Side-chain substitutions in a minibinder against flavodoxin

The target was flavodoxin from Bacillales.

Target sequence: MTHTIYIVLTKTGTLLSKAIGMYTGKEMNHASIAFDEGLFEMYSFGRRQLNNPLSGGFLREDAERGLFELADCVIYRCTISHYQYLDMMKIVRYMYWNRNRYKYNFIGLFGVVMQKEVRRERAYFCSQFVATLLKVGGLKVYQNPALMTPHCLAQLPYLEKVFAGKLADYLQGVRAPVMLYG

Starting binder: NNDKNIIEAAKLALKVAKEMKKQIEAKAASGEEDEEEAEELIDMLDMVMDGLKEVEDEAKELYEEAEKLKNQ

Computed backbone of the complex, before any changes:
């Protein structure tokens, strides 16, 4: 039994990501991991409140709402074993049940800009979370998760690009049921 | 030692955030960036700088407590 997982890179246009992009000259995408083609089980670390960059943590993301509604994206996939899936989902479920204990690692994100590893207890930024989860699942990530960028995730050799365009268009293609006579 | 690393990281992040703010202000003054967008970015960076300072202060308190215990 095997499972397919998806790495979703989106241009969400958050104020912090824009500021970092202006400073570095490199676009800073948002990174999420999903466990189904329809992106119903999509997870990352991000803001809980749009108006407060410090109010963030673990999120089950709704690909149809908020900043995702108009987002450009690139979506990658790879196949994993059932045991790799179980290892990853154990972490995801634990983080979901304990989500109030997790925070967004905004200092670590600055650490990426400065090439300085910053690890904080129960704190992750988006690409750090994705890389950590891949590593828990036994996949090689080729970079310290605390220094992982969405660009580096896109370079992982086992990923297959399966879509580039508007996230809403992707979802229309994979979520739309075929209605017979209705 | 982790507290000391966090203190150093917070100080460097504050420096970077201040540089980002200056860059955005300069771009707004020159017309390279929309003034309303620049204000939003600056307000967000001010909030981030406040948060960074809070983390730095907390880490300093923890570091100083650890140093006292080490000298007993």
């Amino acid at each position: 039994m095997t499972h397919t997982i998806y790495i979703v890179l989106t241009k969400t246009g958050t104020l912090l990501s824009k500021a970092i992009g202006m400073y570095t000259g490199k676009e800073m995408n948002h990174a999420s991991i999903a466990f189904d083609e329809g992106l119903f089980e999509m997870y990352s670390f991000g803001r809980r409140q749009l108006n407060n960059p410090l109010s963030g943590g673990f999120l089950r993301e709704d690909a149809e709402r908020g900043l995702f509604e108009l987002a450009d994206c690139v979506i990658y996939r790879c196949t994993i074993s059932h045991y790799q899936y179980l290892d990853m989902m154990k972490i995801v479920r634990y983080m979901y049940w304990n989500r109030n204990r997790y925070k967004y690692n905004f200092i670590g994100l600055f650490g990426v800009v400065m090439q300085k590893e910053v690890r904080r207890e129960r704190a992750y930024f988006c690409s750090q979370f994705v890389a950590t989860l891949l590593k828990v699942g036994g996949l090689k990530v080729y970079q310290n998760p605390a220094l992982m960028t969405p660009h580096c995730l896109a370079q992982l050799p086992y990923l297959e690009k399966v879509f580039a365009g508007k996230l809403a268009d992707y979802l229309q293609g994979v979520r739309a049921p075929v209605m017979l006579y209705g | 030692n982790n507290d000391k690393n966090i203190i150093e990281a917070a100080k460097l992040a504050l420096k970077v955030a201040k540089e980002m703010k200056k860059q955005i202000e300069a771009k707004a003054a020159s017309g390279e960036e929309d003034e309303e967008e620049a204000e939003e970015l600056i307000d967000m960076l001010d909030m981030v700088m406040d948060g960074l300072k809070e983390v730095e202060d907390e880490a300093k308190e923890l570091y100083e407590e650890a140093e006292k215990l080490k000298n007993q």

All structures were predicted, and the effect of each sequence change was inferred from those predictions, not measured.

We began with A17G and E40R. Ala17, in the binder's first helix, lay against the target's Phe110, and Glu40, in its second, against Leu15. The pair was computed to be neutral, so the starting design remained the reference, our best so far. Glycine only grazed Phe110 and arginine still met Leu15, suggesting that neither original side chain was essential.

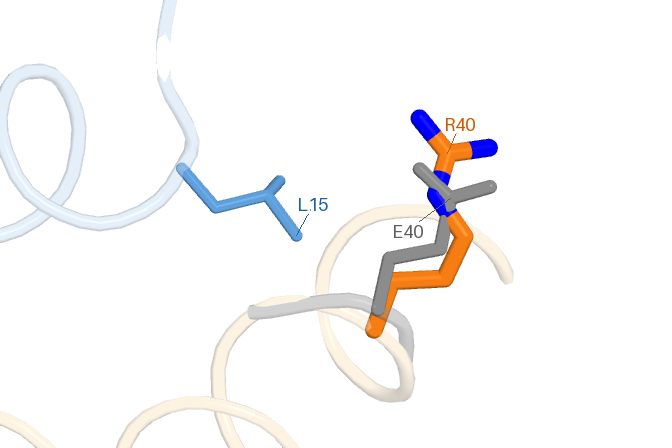
E40R beside the target's Leu15, with the old side chain gray, the new one orange and target residues blue. Dashes in these pictures mark polar contacts in a single prediction; a bond that most other predictions lack is treated as absent in the text.

Next came A13V and E33A. Ala13 rested on the target's Phe110, while Glu33, in the binder's loop, met Met22 and formed a salt bridge with Lys18. The calculation strongly disfavored this step, and the binder could not be placed with confidence. Branched valine may have crowded a tight spot, though the loop substitution could also have contributed.

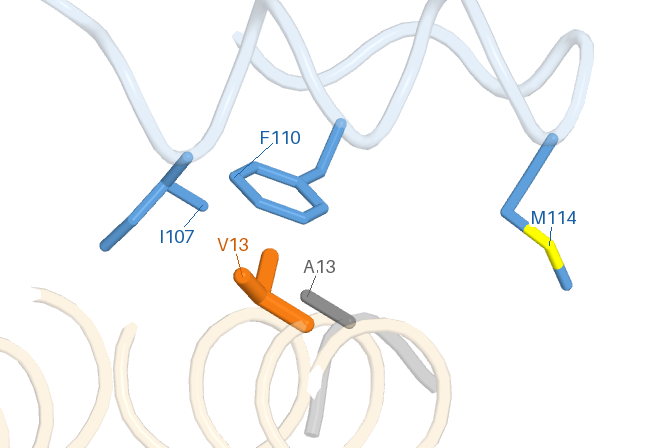
A13V with the target's Ile107, Phe110 and Met114.

N5K and L52Q replaced a hydrogen bond partner of the target's Lys116 and a leucine lying on its Phe106 and Ile107. They were computed to be very unfavorable, leaving no reliable complex. Putting lysine near lysine, or a polar amide on a hydrophobic patch, could each be costly.

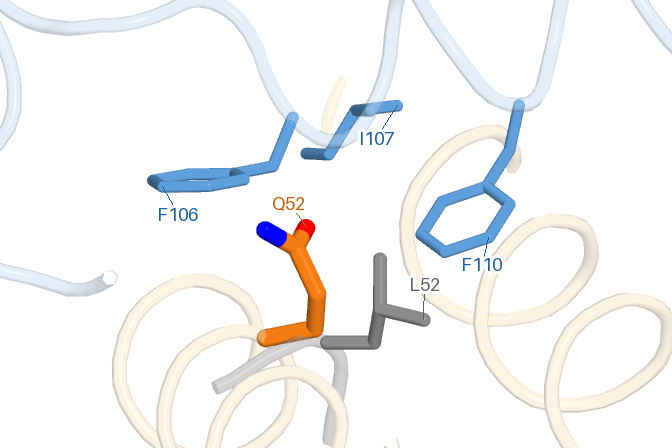
L52Q with the target's Phe106, Ile107 and Phe110.

We turned to L12K and L41V, where the old leucines touched the target's Met114 and its Leu15 and Lys18, respectively. This step was heavily disfavored by the calculation. No dependable arrangement emerged, perhaps because a charge now faced methionine or because valine lacked leucine's reach.

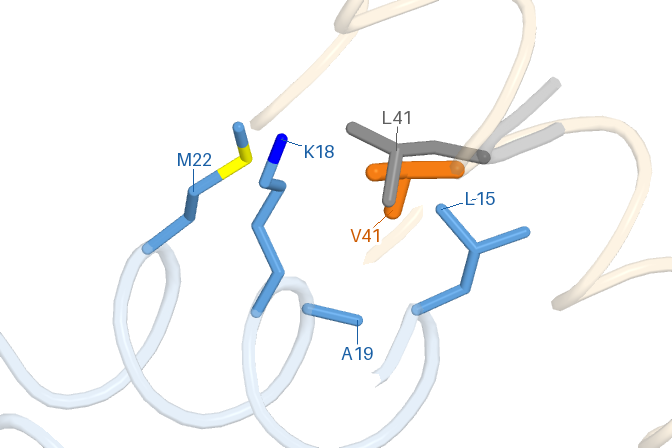
L41V with the target's Leu15, Lys18, Ala19 and Met22.

K27A and E37D shortened a lysine that skimmed the target's Met22 and a glutamate that paired with its Lys18. The result was computed to be unfavorable. Neither new residue kept a steady contact, and the binder's Glu19 stopped packing against the target's Tyr23. Shorter side chains may have loosened this edge.

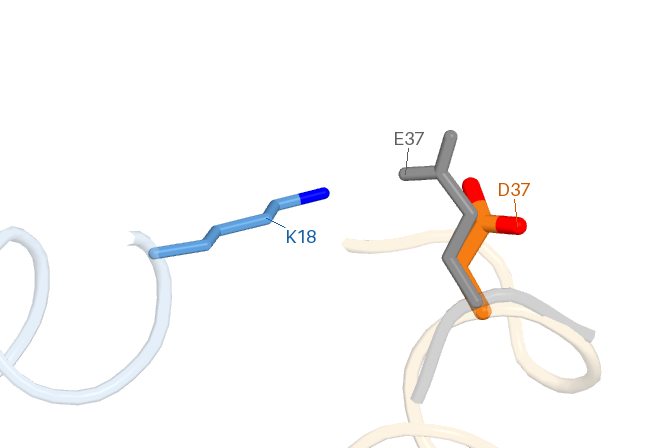
E37D near the target's Lys18.

A9E was then combined with L12K. Ala9 sat against the target's Lys116 and Val118, and Leu12 against its Met114. The calculation disfavored the pair sharply, with no trustworthy placement. Two charges may have been too much for these close contacts. Lysine at 12 was now a repeated suspect, though never tested alone.

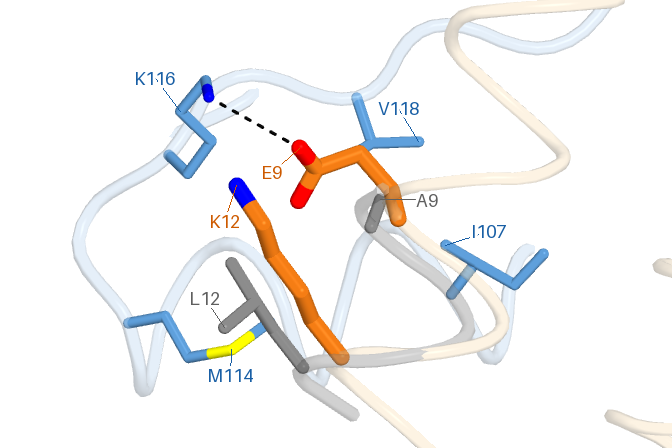
A9E and L12K with the target's Ile107, Met114, Lys116 and Val118.

In Q23M and M49R, the old glutamine leaned on the target's Tyr23, while the old methionine had no lasting target contact. This step was computed to be favorable and became the reference. The binder's Met23 reached both Met22 and Tyr23 of the target, and Arg49 made no steady contact. Added hydrophobic packing is a plausible explanation, but an indirect effect of arginine cannot be excluded.

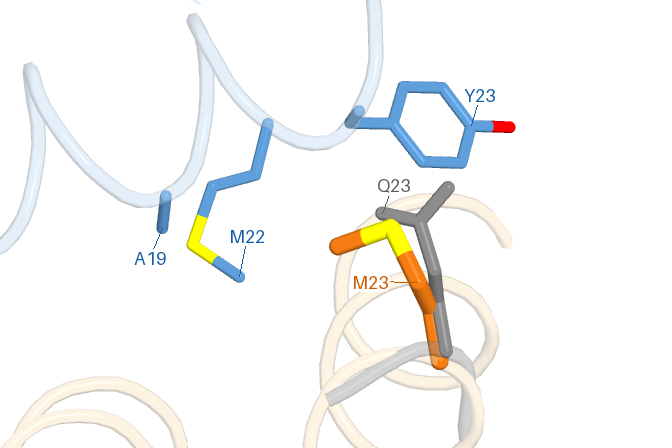
Q23M with the target's Ala19, Met22 and Tyr23.

A17E and L41F followed, altering the binder's contacts with the target's Phe110 and with its Leu15 and Lys18. The calculation was essentially indifferent, and the reference stayed. Glutamate still touched Phe110, and phenylalanine extended to the target's Ala19 and Met22, but the binder's Glu33 and Glu37 lost their salt bridges to Lys18. Gains and losses may have cancelled.

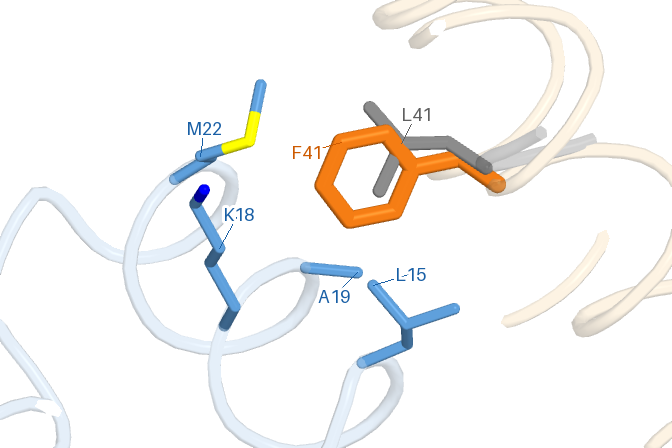
L41F with the target's Leu15, Lys18, Ala19 and Met22.

A10S and E37L changed an alanine that brushed the target's Ile107 and the glutamate paired with its Lys18. They were computed to be about neutral and were not kept. Serine remained marginal, Leu37 settled on the target's Leu15, and the binder shifted, trading several contacts along its first helix. The salt bridge from 37 was apparently replaceable.

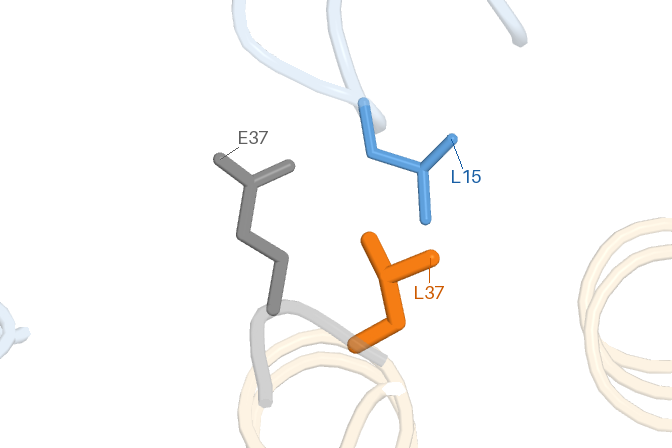
E37L beside the target's Leu15, with the old binder laid onto the new pose.

Then came N5H and M23K. Asn5 hydrogen-bonded to the target's Lys116 and the backbone of Glu117, and the binder's Met23 covered Met22 and Tyr23. The step was strongly disfavored by the calculation. Histidine only grazed the target's loop, and the binder's Asn2 and Ala9 lost contacts there. Lysine still touched Tyr23 and bonded to its backbone, but left Met22. Both sites probably suffered.

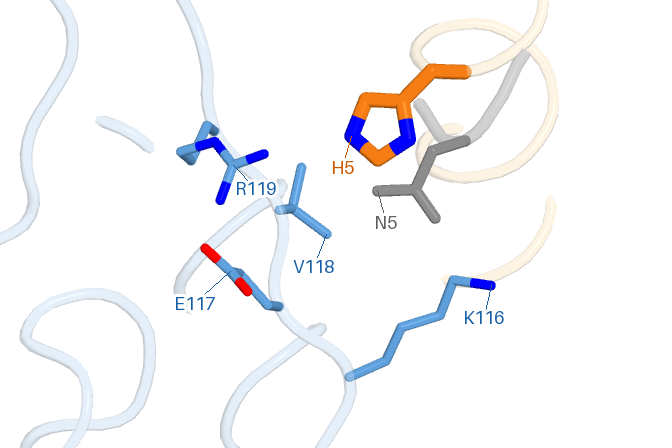
N5H with the target's Lys116, Glu117, Val118 and Arg119.

L41W and V55D replaced the leucine on the target's Leu15 and Lys18 and a valine on its Ile107 and Arg120. The pair was computed to be unfavorable. Yet tryptophan added the target's Met22, and aspartate formed salt bridges with its Lys103 and Arg120, although the binder's Glu33 lost its own. These contacts do not readily explain the result; excess bulk or a charge beside Ile107 might.

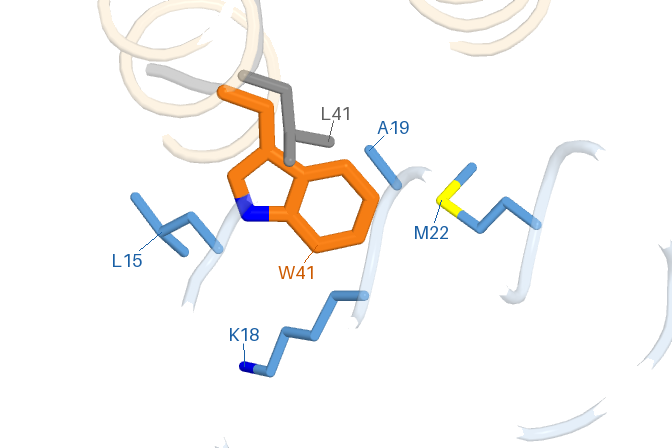
L41W with the target's Leu15, Lys18, Ala19 and Met22.

With E8R and L41Q, the old glutamate lay along the target's Lys116, and the leucine again on its Leu15 and Lys18. The calculation found this highly unfavorable and gave no credible complex. Arginine could have repelled Lys116, while glutamine made a hydrophobic contact polar.

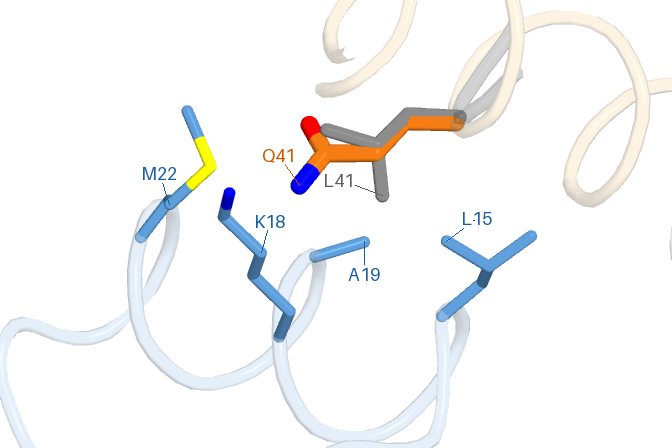
L41Q with the target's Leu15, Lys18, Ala19 and Met22, the variant laid onto the earlier design's pose.

For N2K and V55E, Asn2 had bonded to the backbone of the target's Arg119, and Val55 had touched its Ile107 and Arg120. The computed effect was negligible, so the reference stood. Glutamate kept Ile107 and paired with Arg120, while lysine merely skirted the target's Glu121 and the binder's Asn5 lost its hydrogen bonds. The salt bridge may have offset those losses.

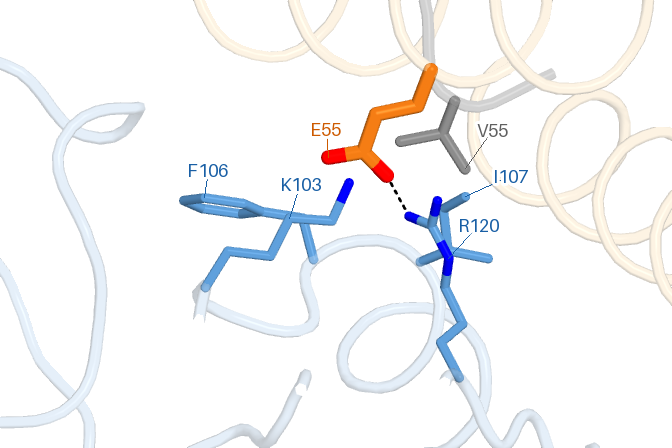
V55E with the target's Lys103, Phe106, Ile107 and Arg120.

L12Q and M44A came next. Leu12 touched the target's Met114, and Met44 its Leu15, Leu16 and Pro53. The calculation favored this step, and it became the reference. Glutamine retained Met114, so the binder's position 12 could accept an uncharged polar residue. Alanine gave up Leu16, but the binder's Leu41, Leu45 and Val48 gained the target's Met22, Ala19 and Leu16, respectively, as Glu33 lost its salt bridge. Removing bulk may have let the second helix seat more closely, although neither substitution was isolated.

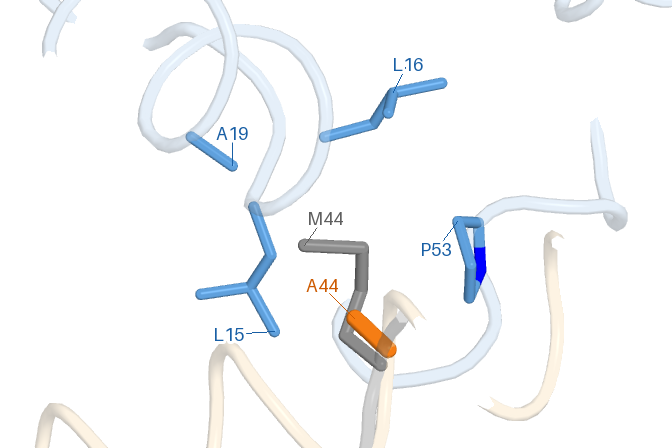
M44A with the target's Leu15, Leu16, Ala19 and Pro53.

V16L and V55L lengthened two valines, one on the target's Tyr23, Phe110 and Met114, the other now touching only its Arg120. They were computed to be favorable and were carried forward. The first leucine added the target's Val113 and the second added Phe106 and Ile107, though the binder's Met20 left Phe110. Longer hydrophobic side chains probably filled the available space better.

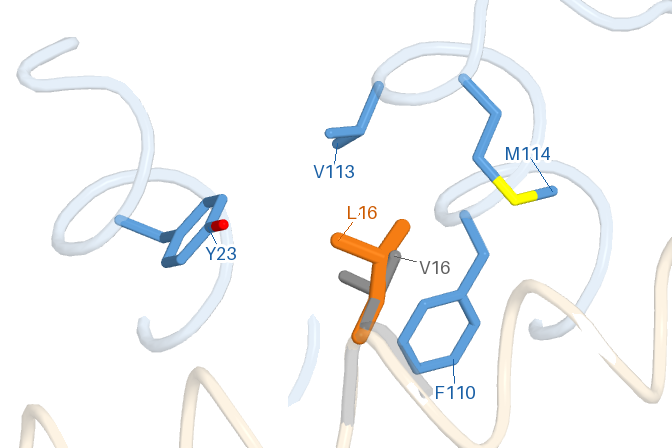
V16L with the target's Tyr23, Phe110, Val113 and Met114.

E8Q and A13E altered a glutamate now salt-bridged to the target's Lys116 and the alanine on its Phe110. The calculation disfavored them severely, and the binder's position became uncertain. Glutamine removed a complementary charge, while glutamate, like valine earlier, may have been too large for position 13.

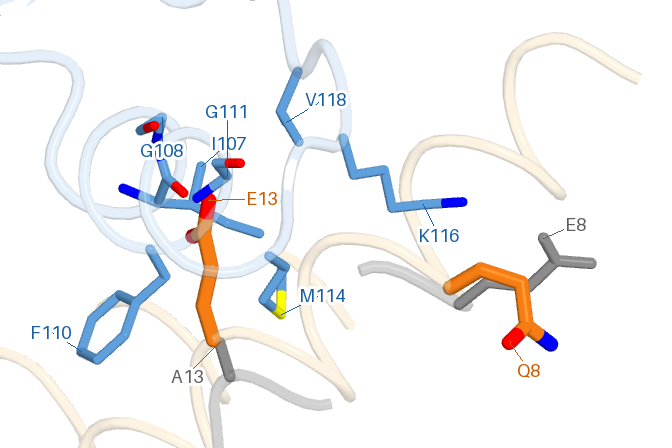
A13E and E8Q near the target's Ile107, Phe110, Met114 and Lys116, the variant laid onto the earlier design's pose.

In K27I and L52I, the lysine scarcely reached the target's Met22, whereas the leucine lay across its Phe106, Ile107 and Phe110. This was computed to be very unfavorable, with no convincing complex. Isoleucine branches nearer the backbone, so shape may matter at 52 as well as hydrophobicity. However, both steps replacing Lys27 were also disfavored.

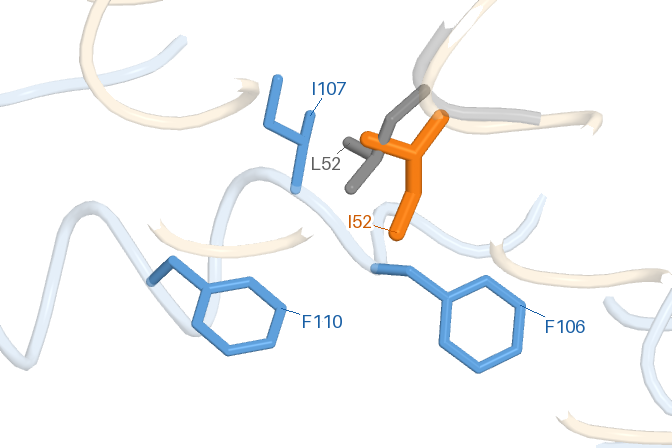
L52I with the target's Phe106, Ile107 and Phe110.

The best design therefore carried L12Q, V16L, Q23M, M44A, M49R and V55L. The calculation greatly favored it over the start and predicted its interface with confidence.

Final binder: NNDKNIIEAAKQALKLAKEMKKMIEAKAASGEEDEEEAEELIDALDMVRDGLKELEDEAKELYEEAEKLKNQ

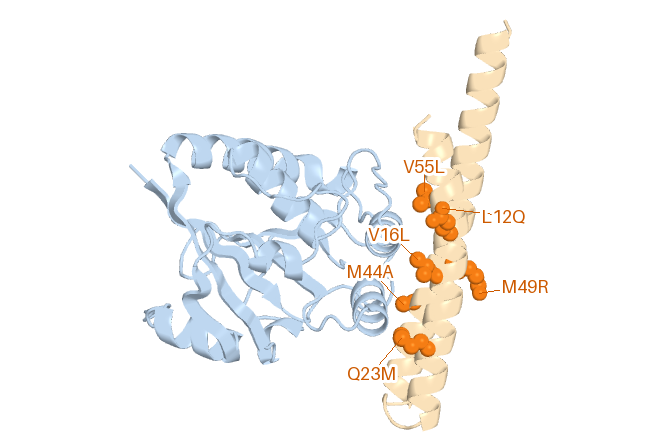
The final complex, with the target pale blue, the binder pale orange and side chains that differ from the start as orange spheres.

What did this target want? The predictions favored two helices covering its hydrophobic surface with side chains of well-matched size. Around the target's Phe106, Ile107, Phe110 and Met114, they favored binder leucines at 16, 52 and 55, with a small alanine at 13. Near the target's Met22 and Tyr23, they favored methionines at binder positions 20 and 23. Over its Leu15, they favored leucine at 41, with phenylalanine tolerated, and alanine at 44. Beside the target's Lys116, the favored binder kept Asn5, a negative Glu8 and a small Ala9, while salt bridges to Lys18 appeared dispensable.

The predictions argued against enlarging binder position 13, replacing Leu52, putting a short, polar or very bulky residue at 41, and introducing positive charge at 5, 8, 12 or 23. Since every step paired two substitutions, each of these preferences remains an inference.